Scientist: The target is a carrier domain-containing protein from an unclassified Runella, possibly just one domain of it. Our binder is an antibody Fv.

Target: MVFDLVDLRQFMHRRYGIDPAKIHLGSELVADLGLDELDRIELFMYLEQRYEAIFPDESLIRYESILELIIYVVLKKMEEAIPKSPFFMAV

Starting design: VH: QVQLKQSGPGLVQPGGSLSITCTVSGFSLTSYDVHWVRQSPGKGLEWLGVIYTDGSTRYNTPFTSRLSINKDNSKSQVFFKMNSLQSNDTAIYYCARTPPFPLIYFDYWGQGTLVTVSA VL: DIQMTQSPVILSVSPGERVSFSCRASQSVFYNVHWYQQRTNGSPRLLIKYAILRFSGIPSRFSGSGSGTDFTLSINSVESEDIADYYCQQTLSLPFTFGAGTKLELK

This is the structural model for those sequences.
């Protein structure tokens, strides 16, 4: 449940040169932040390592905004942390 | 063009069965889940159940004993069957698709099927 | 089950006015709330996903805000085509649940 948006902003500034002030929950990865396919693959790899998560291949077309990445990471970590999490997520 | 098209309206006797076919186009049933929702004057919008991409299902608790959802991926069809209908089951029934967990939102809906259970 | 409570039941506004719709969840649903428009005789139409993200093709006059338990849909300048019922929905846990709706009408 702990997603660090400040850390993500710093990574994206350092790696892509994006002004951290442009990175907010509603920011679209392609349309607003200008990330190409390789940039997004690298971003997903960063998130996989930082949060011990797995982004399936369809992630390139599925997660269009910062918030959607956060939701993915948070909900996947919640599912892993609660042995019967499928009940409230209704698996 | 994503589309969900439902079979036409039904008149059902009390105690009877309801069958609705949702035929989809513009996407694959192996990539999206299909949900069923009904809308009635008494309870508004009510989620009934889902068939997942892998064919497994979940039903809202009040309906577990009388609801069955199946699909045929090759025909792009989802089949909704409910038994033992009573007057309070009169509603408009919808199929709707979602991306799979964890990003779930009902982005496209069928046109709805009006089901009337005669009193 | 998570209850979604919408208020008010009816909003009456003049064209061009700003309007806000309220939705409250009985427990935290994170950002997992979506807003739908339903015109007379129509199916629900997704407007806002995940509380704040405008769905593709939705006019920019629609916006959403909130997280946790309190959520707001806003139309910054109402047009006649916006006459409809509006519903919120949570998708954090099954059963997925909807609010009872808010009717938007023109004066």
């Amino acid at each position: 449940m702990v997603f660090d948006l400040v850390d993500l902003r710093q990574f994206m500034h350092r790696r892509y040169g994006i002004d951290p002030a442009k990175i907010h929950l509603g920011s679209e990865l392609v349309a607003d932040l200008g990330l190409d396919e390789l940039d997004r693959i690298e971003l997903f790899m960063y998130l996989e390592q930082r949060y011990e998560a797995i982004f399936p291949d369809e992630s390139l077309i599925r997660y269009e905004s910062i918030l959607e990445l956060i939701i993915y990471v948070v909900l996947k970590k919640m599912e892993e942390a609660i042995p019967k999490s499928p009940f409230f997520m209704a698996v | 063009q994503v589309q969900l098209k439902q079979s036409g309206p039904g008149l059902v006797q009390p105690g009877g069965s309801l069958s609705i076919t949702c035929t989809v186009s513009g996407f694959s049933l192996t990539s999206y889940d299909v949900h069923w929702v009904r809308q009635s004057p008494g309870k508004g919008l009510e989620w009934l159940g889902v068939i997942y991409t892998d064919g497994s299902t979940r039903y809202n608790t009040p309906f577990t004993s009388r609801l069955s959802i199946n699909k045929d991926n090759s025909k792009s069809q989802v089949f909704f069957k409910m038994n033992s209908l009573q007057s309070n089951d009169t509603a408009i029934y919808y199929c709707a698709r979602t991306p799979p967990f964890p990003l779930i939102y009902f982005d496209y809906w069928g046109q709805g099927t009006l089901v009337t259970v005669s009193a | 089950d998570i209850q979604m409570t919408q208020s008010p039941v009816i909003l009456s506004v003049s064209p061009g006015e700003r309007v806000s719709f309220s939705c409250r969840a009985s427990q935290s649903v994170f950002y997992n709330v979506h807003w739908y428009q339903q015109r007379t005789n129509g199916s629900p139409r997704l407007l806002i996903k995940y509380a704040i993200l405008r769905f593709s093709g939705i006019p920019s006059r629609f916006s959403g805000s909130g997280s946790g338990t309190d959520f707001t849909l806003s139309i910054n300048s109402v047009e006649s085509e916006d006459i409809a019922d509006y519903y919120c929905q949570q998708t954090l846990s099954l059963p997925f649940t909807f609010g009872a709706g808010t009717k938007l009408e023109l004066k």

Where is the site?

Colleague: It covers a helical face running from L67 to E79, nearby residues such as L25 and R62, and the C-terminal tail. H: and L: mark the binder's heavy and light chains, each numbered sequentially; unprefixed residues are the target's. All structures and binding effects here are computed and would need experimental confirmation.

Scientist: The first step combines H:P100E, L:N32R and L:L53S. Better, worse or a tie?

Colleague: Far worse, by prediction. Originally, H:P100 hydrogen-bonds to R62 through its backbone, L:N32 grazes L75, and L:L53 rests on S65, L67 and E68. The variant cannot be placed reliably, so harm from making these positions polar or charged is only an inference. The starting sequence remains the working design.

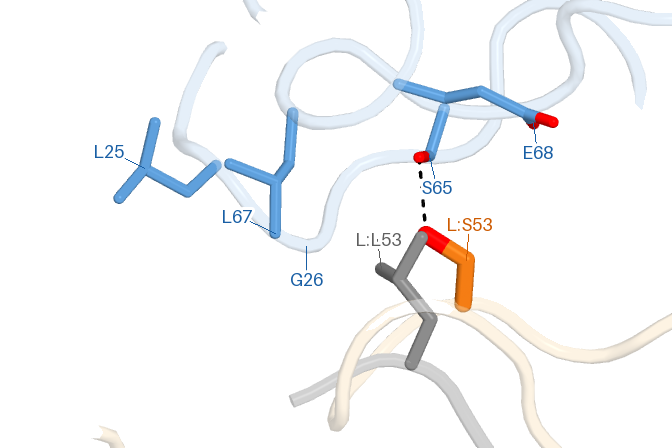
L:L53S near L25, S65, L67 and E68, with the old side chain gray, the new one orange and target residues blue. These views use one predicted model apiece and draw its polar contacts as dashes; the description keeps to bonds found in a majority of the models.

Scientist: Are H:Y52R and L:L94A predicted to strengthen or weaken binding?

Colleague: To strengthen it, so both are kept. In CDR-H2, H:R52 brushes A90 instead of V91; in CDR-L3, L:A94 brushes F87 and V91 instead of F88. The backbone hydrogen bond to R62 now comes from H:S31 rather than H:P100 and H:L103. These light contacts don't readily explain the gain.

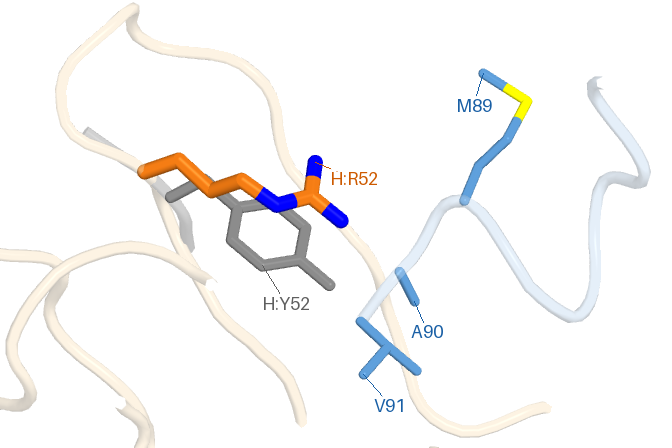
H:Y52R beside M89, A90 and V91.

Scientist: Does affinity rise or fall with H:F101D and L:K49S?

Colleague: Predicted affinity falls sharply, and both are dropped. H:F101 in CDR-H3 lies against L75, K76, E79 and V91, while framework residue L:K49 forms salt bridges with E64 and E68. No dependable pose emerges. Plausibly the aspartate forfeits packing and repels E79, while serine gives up the charge pairing.

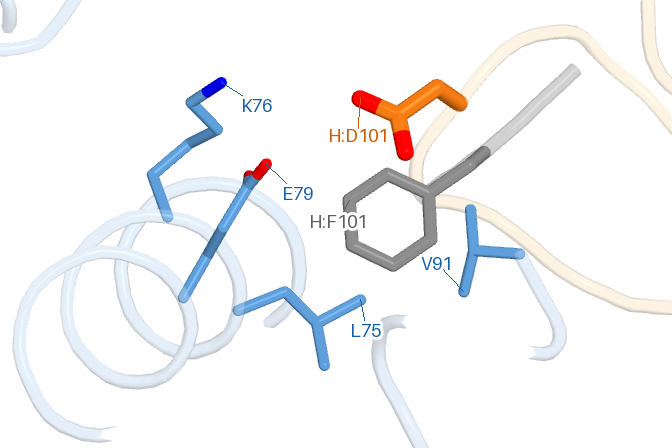
H:F101D with L75, K76, E79 and V91.

Scientist: How do you rate H:R58Y with L:F30Y?

Colleague: A much poorer binder in the model, so we discard it. H:R58 in CDR-H2 hydrogen-bonds to the F87 backbone and touches A90; tyrosine only packs against P86 and F87. In CDR-L1, L:Y30 loses the phenylalanine's hold on I71 and V74, perhaps because a hydroxyl suits that greasy patch poorly.

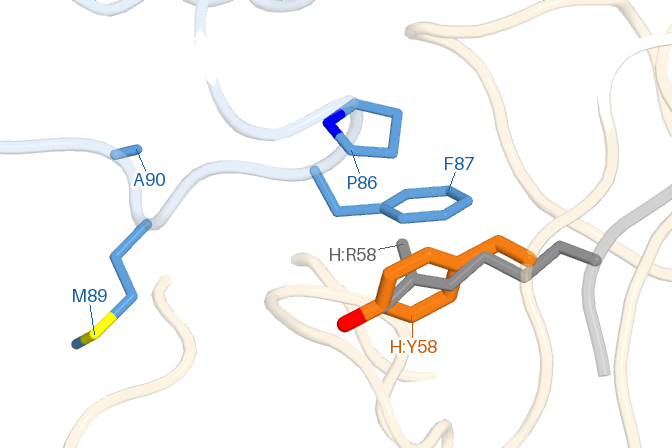
H:R58Y among P86, F87, M89 and A90.

Scientist: Where would you put H:I104P with L:Y50V?

Colleague: Worse, as predicted, and not kept. Proline loses H:I104's contact with V91 and may constrain CDR-H3. In CDR-L2, L:V50 retains I71 and adds L67, but neighboring L:L53 lets go of L67. A new contact between L:L92 and L75 apparently doesn't compensate.

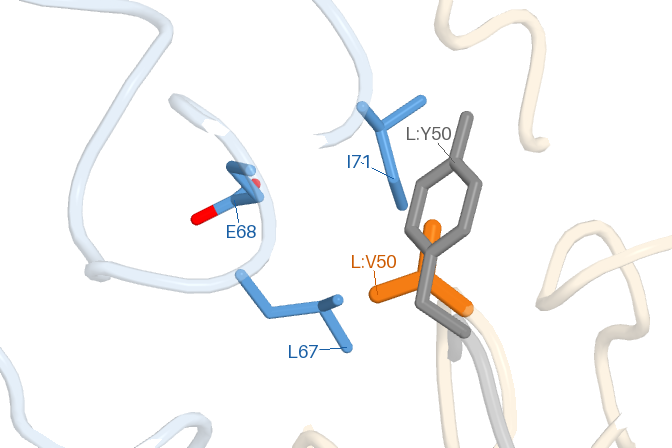
L:Y50V near L67, E68 and I71.

Scientist: What happens to binding with H:F101W, L:N32L and L:F96L?

Colleague: It is predicted to strengthen, and all three join the working design. H:W101 keeps the phenylalanine's partners and adds F88 and A90. L:L32 packs against I71 and L75, which asparagine only grazed, and L:L96 reaches V91 where phenylalanine had no lasting contact. Better nonpolar coverage probably helps, though no single substitution can take the credit.

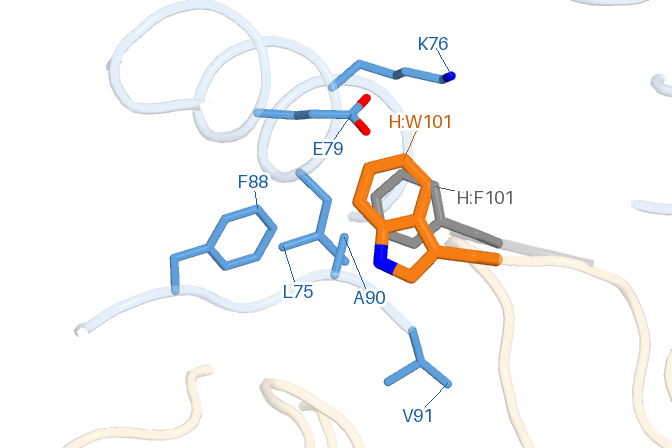
H:F101W with L75, K76, E79, F88, A90 and V91.

Scientist: Do H:S31T, H:R52D and H:L103K gain or lose affinity?

Colleague: They lose predicted affinity and are set aside. The pose shifts, and the hydrogen bonds from H:S31 to R62 and from H:R52 to the V91 backbone disappear. H:K103 bonds to the R62 backbone and keeps Y63, but abandons leucine's packing on E68 and I71. A charged tip may suit that partly hydrophobic spot poorly.

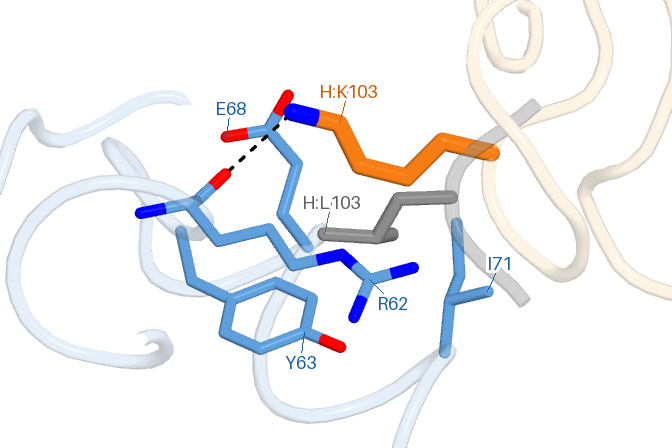
H:L103K near R62, Y63, E68 and I71.

Scientist: Is the variant with H:R58Y, H:P102I and L:L32W better, worse or equivalent?

Colleague: It is expected to bind far worse, so we move on without it. In the working design, H:R58 engages M89 and the A90 backbone, H:P102 sits on Y72 and L75, and L:L32 covers I71 and L75. The variant has no trustworthy pose; crowding around L75 is one possible reason.

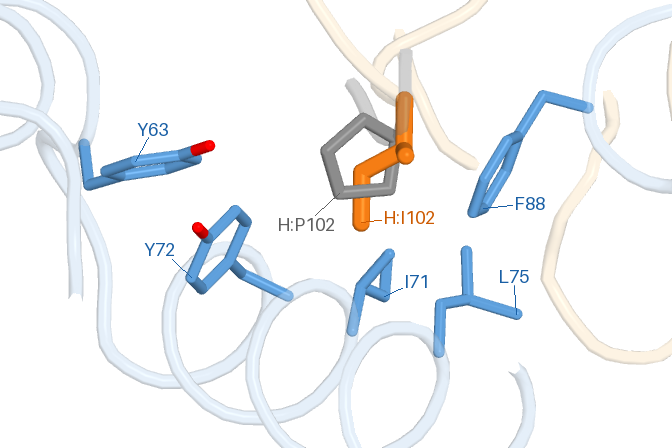
H:P102I with Y63, I71, Y72, L75 and F88.

Scientist: What is the verdict on H:P100Y with L:L92Y?

Colleague: Worse in the prediction, and neither stays. H:Y100 only skims R62, as proline did, while L:Y92 adds M78 to leucine's contact with F88. However, H:P99 loses R62 and L:F30 loses I70. Replacing a rigid proline might unsettle CDR-H3, but the two effects can't be separated.

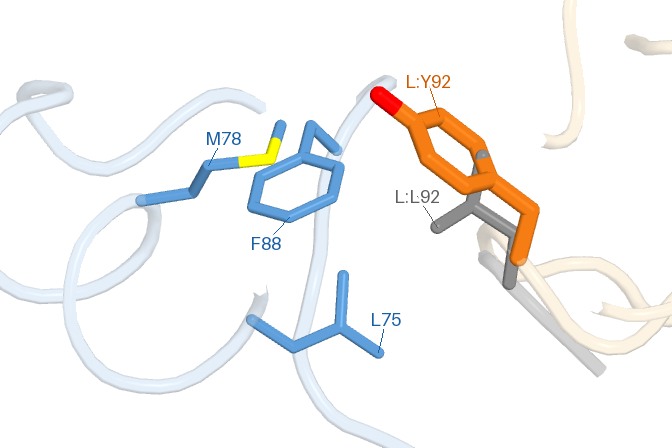
L:L92Y beside L75, M78 and F88.

Scientist: Would H:Y32F, H:L103I and L:Y50R tighten or loosen binding?

Colleague: Loosen it greatly, the model suggests, so they are rejected. L:R50 keeps tyrosine's contacts and adds a salt bridge to E68. But H:F32 no longer brushes R62, H:I103 loses R62 and E68, and three hydrogen bonds to the backbone of M89 and A90 vanish. One charge pair seemingly cannot offset those losses.

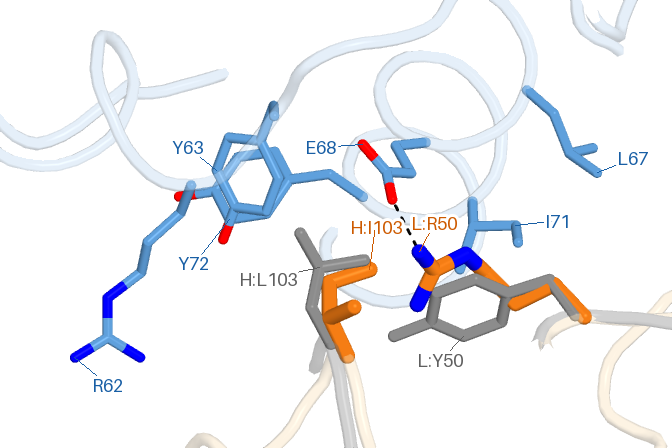
H:L103I and L:Y50R near R62, Y63, L67, E68, I71 and Y72.

Scientist: How does affinity respond to H:R58K and L:Y31L?

Colleague: The computed affinity drops, so the working design stands. Lysine preserves the charge but loses the hydrogen bond to A90, only grazing it and M89. L:L31 holds L67 but loses L25, suggesting that tyrosine's longer reach helps span the two.

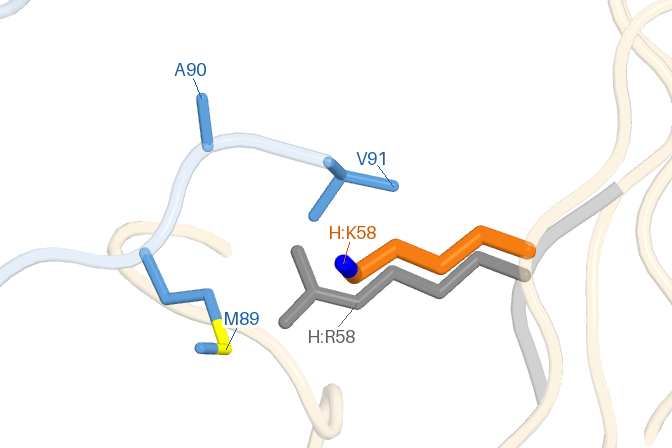
H:R58K with M89, A90 and V91.

Scientist: How would you judge H:P100W with L:L32W?

Colleague: A far weaker predicted binder, which we leave behind. H:W100 packs on I61 and R62, more than proline managed, yet H:S31 and H:P99 both lose R62. L:W32 keeps I71 but loses L75. Both variants with this tryptophan fare badly, hinting that it is too bulky, though it never appears alone.

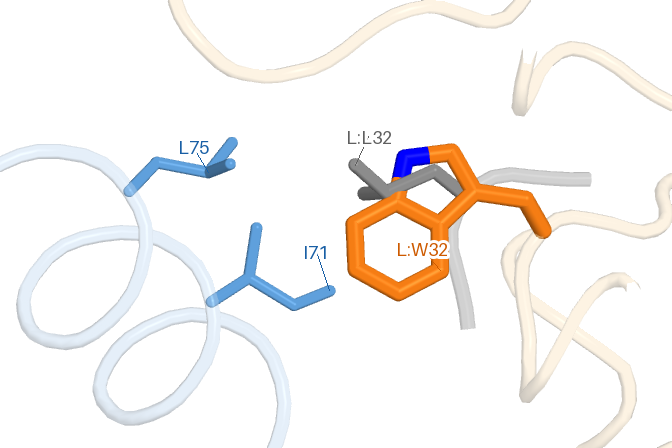
L:L32W beside I71 and L75.

Scientist: Better, worse or level for H:Y32P with H:P102L?

Colleague: Predicted worse, and not adopted. In CDR-H1, H:P32 loses tyrosine's slight contact with R62, and adjacent H:S31 loses its hydrogen bond. H:L102 adds F88 to Y72 and L75, but H:W101 loses L75 and A90. Moving prolines may reshape both loops.

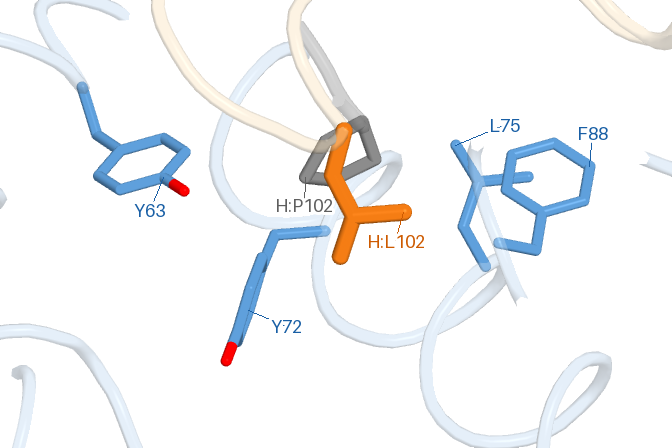
H:P102L among Y63, Y72, L75 and F88.

Scientist: Do H:R58H and L:I52M strengthen or weaken binding?

Colleague: Neither; predicted binding stays about the same, and the working design is unchanged. L:M52 covers L25 and L67 as isoleucine does. H:H58 only brushes M89 and A90, so arginine's hydrogen bond may be dispensable, unless methionine makes up for it.

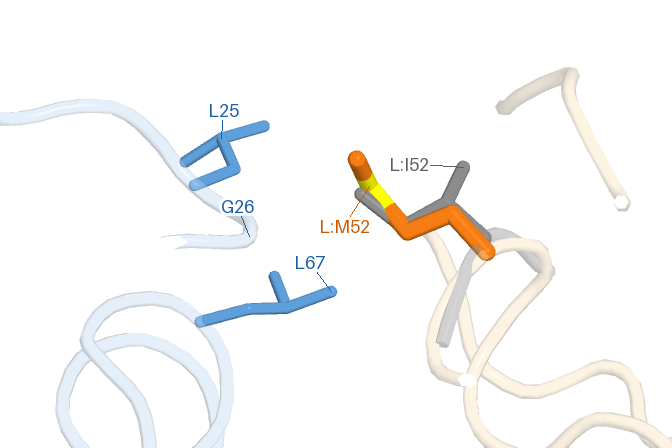
L:I52M near L25, G26 and L67.

Scientist: Is affinity gained or lost with H:Y105E and L:L92F?

Colleague: Gained, by prediction, and both are carried forward. Neither residue at H:105 touches the target steadily. L:F92 adds M78 to F88, H:P102 picks up K76, and L:Q27 bonds to the F87 backbone. A ring plausibly suits this nonpolar patch, but tyrosine reached the same partners in a losing variant, so the hydroxyl or the accompanying substitutions may matter.

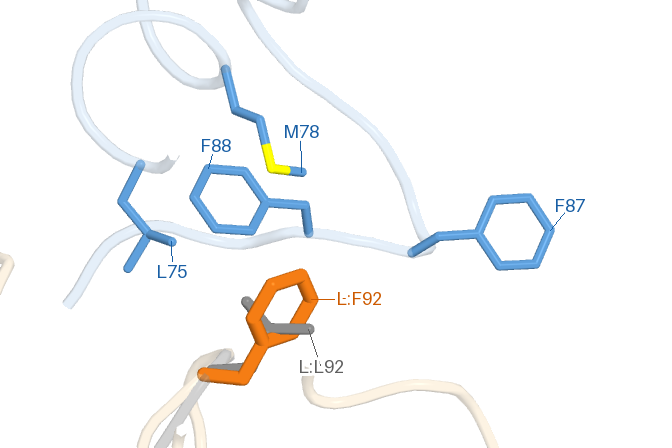
L:L92F with L75, M78, F87 and F88.

Scientist: What is your assessment of H:Y32R, H:L103H and L:Y50I?

Colleague: A much worse binder as modelled, so none is retained. H:R32 loses the light touch on R62, perhaps through charge repulsion, and H:S31's hydrogen bond goes too. H:H103 keeps Y63 and E68 but loses I71 and Y72, suggesting leucine fits better. L:I50 trades E68 for L67.

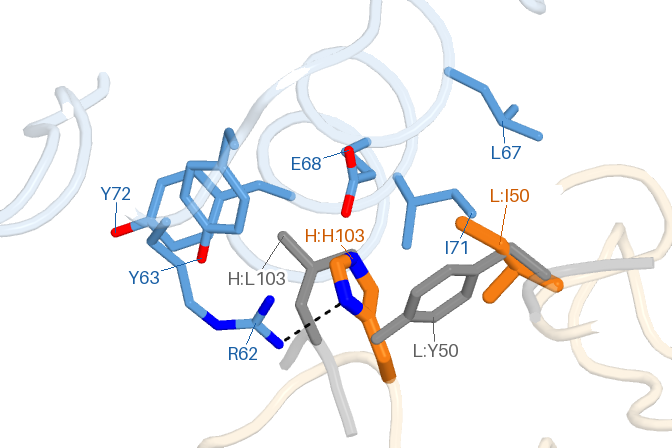
H:L103H and L:Y50I near R62, Y63, L67, E68, I71 and Y72.

Scientist: Which design is best overall?

Colleague: The one carrying H:Y52R, H:F101W, H:Y105E, L:N32L, L:L92F, L:L94A and L:F96L. It is predicted to bind far better than the start, with a confidently modelled interface.

Final design: VH: QVQLKQSGPGLVQPGGSLSITCTVSGFSLTSYDVHWVRQSPGKGLEWLGVIRTDGSTRYNTPFTSRLSINKDNSKSQVFFKMNSLQSNDTAIYYCARTPPWPLIEFDYWGQGTLVTVSA VL: DIQMTQSPVILSVSPGERVSFSCRASQSVFYLVHWYQQRTNGSPRLLIKYAILRFSGIPSRFSGSGSGTDFTLSINSVESEDIADYYCQQTFSAPLTFGAGTKLELK

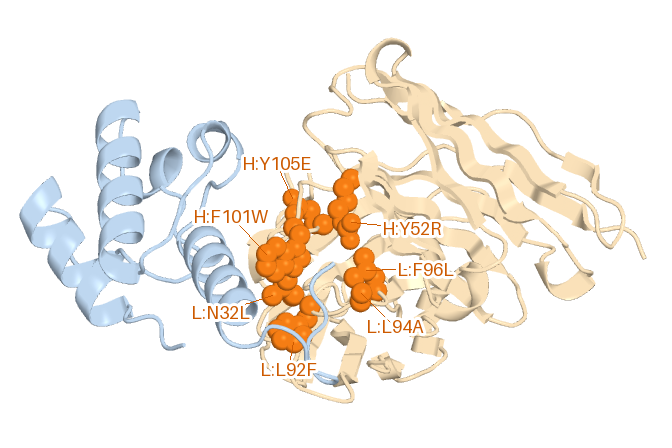
The whole final complex, with the target pale blue, the binder pale orange and side chains that differ from the start as orange spheres.

Scientist: So what does this target want from a binder?

Colleague: The predictions favor broad nonpolar coverage of the helix and tail. That means a large aromatic at H:101 spanning L75 to E79 and the tail, proline at H:102, and leucines at H:103 and L:32 around I71. Phenylalanines at L:30 and L:92 cover V74, M78 and F88. L:Y31 and an isoleucine or methionine at L:52 cover L25 and L67, L:Y50 and L:L53 rest by E68, and H:I104 and L:L96 meet V91.

Around that core, they favor L:K49 pairing with E68, H:S31 bonding to R62, and hydrogen bonds to the tail's backbone from H:R52, H:R58, L:Q27, L:S93 and L:A94. They disfavor charges at H:101 or H:103, tryptophan at L:32, tyrosine at H:58, and replacing the prolines at H:100 and H:102. Since the substitutions always come in groups, each preference remains an inference.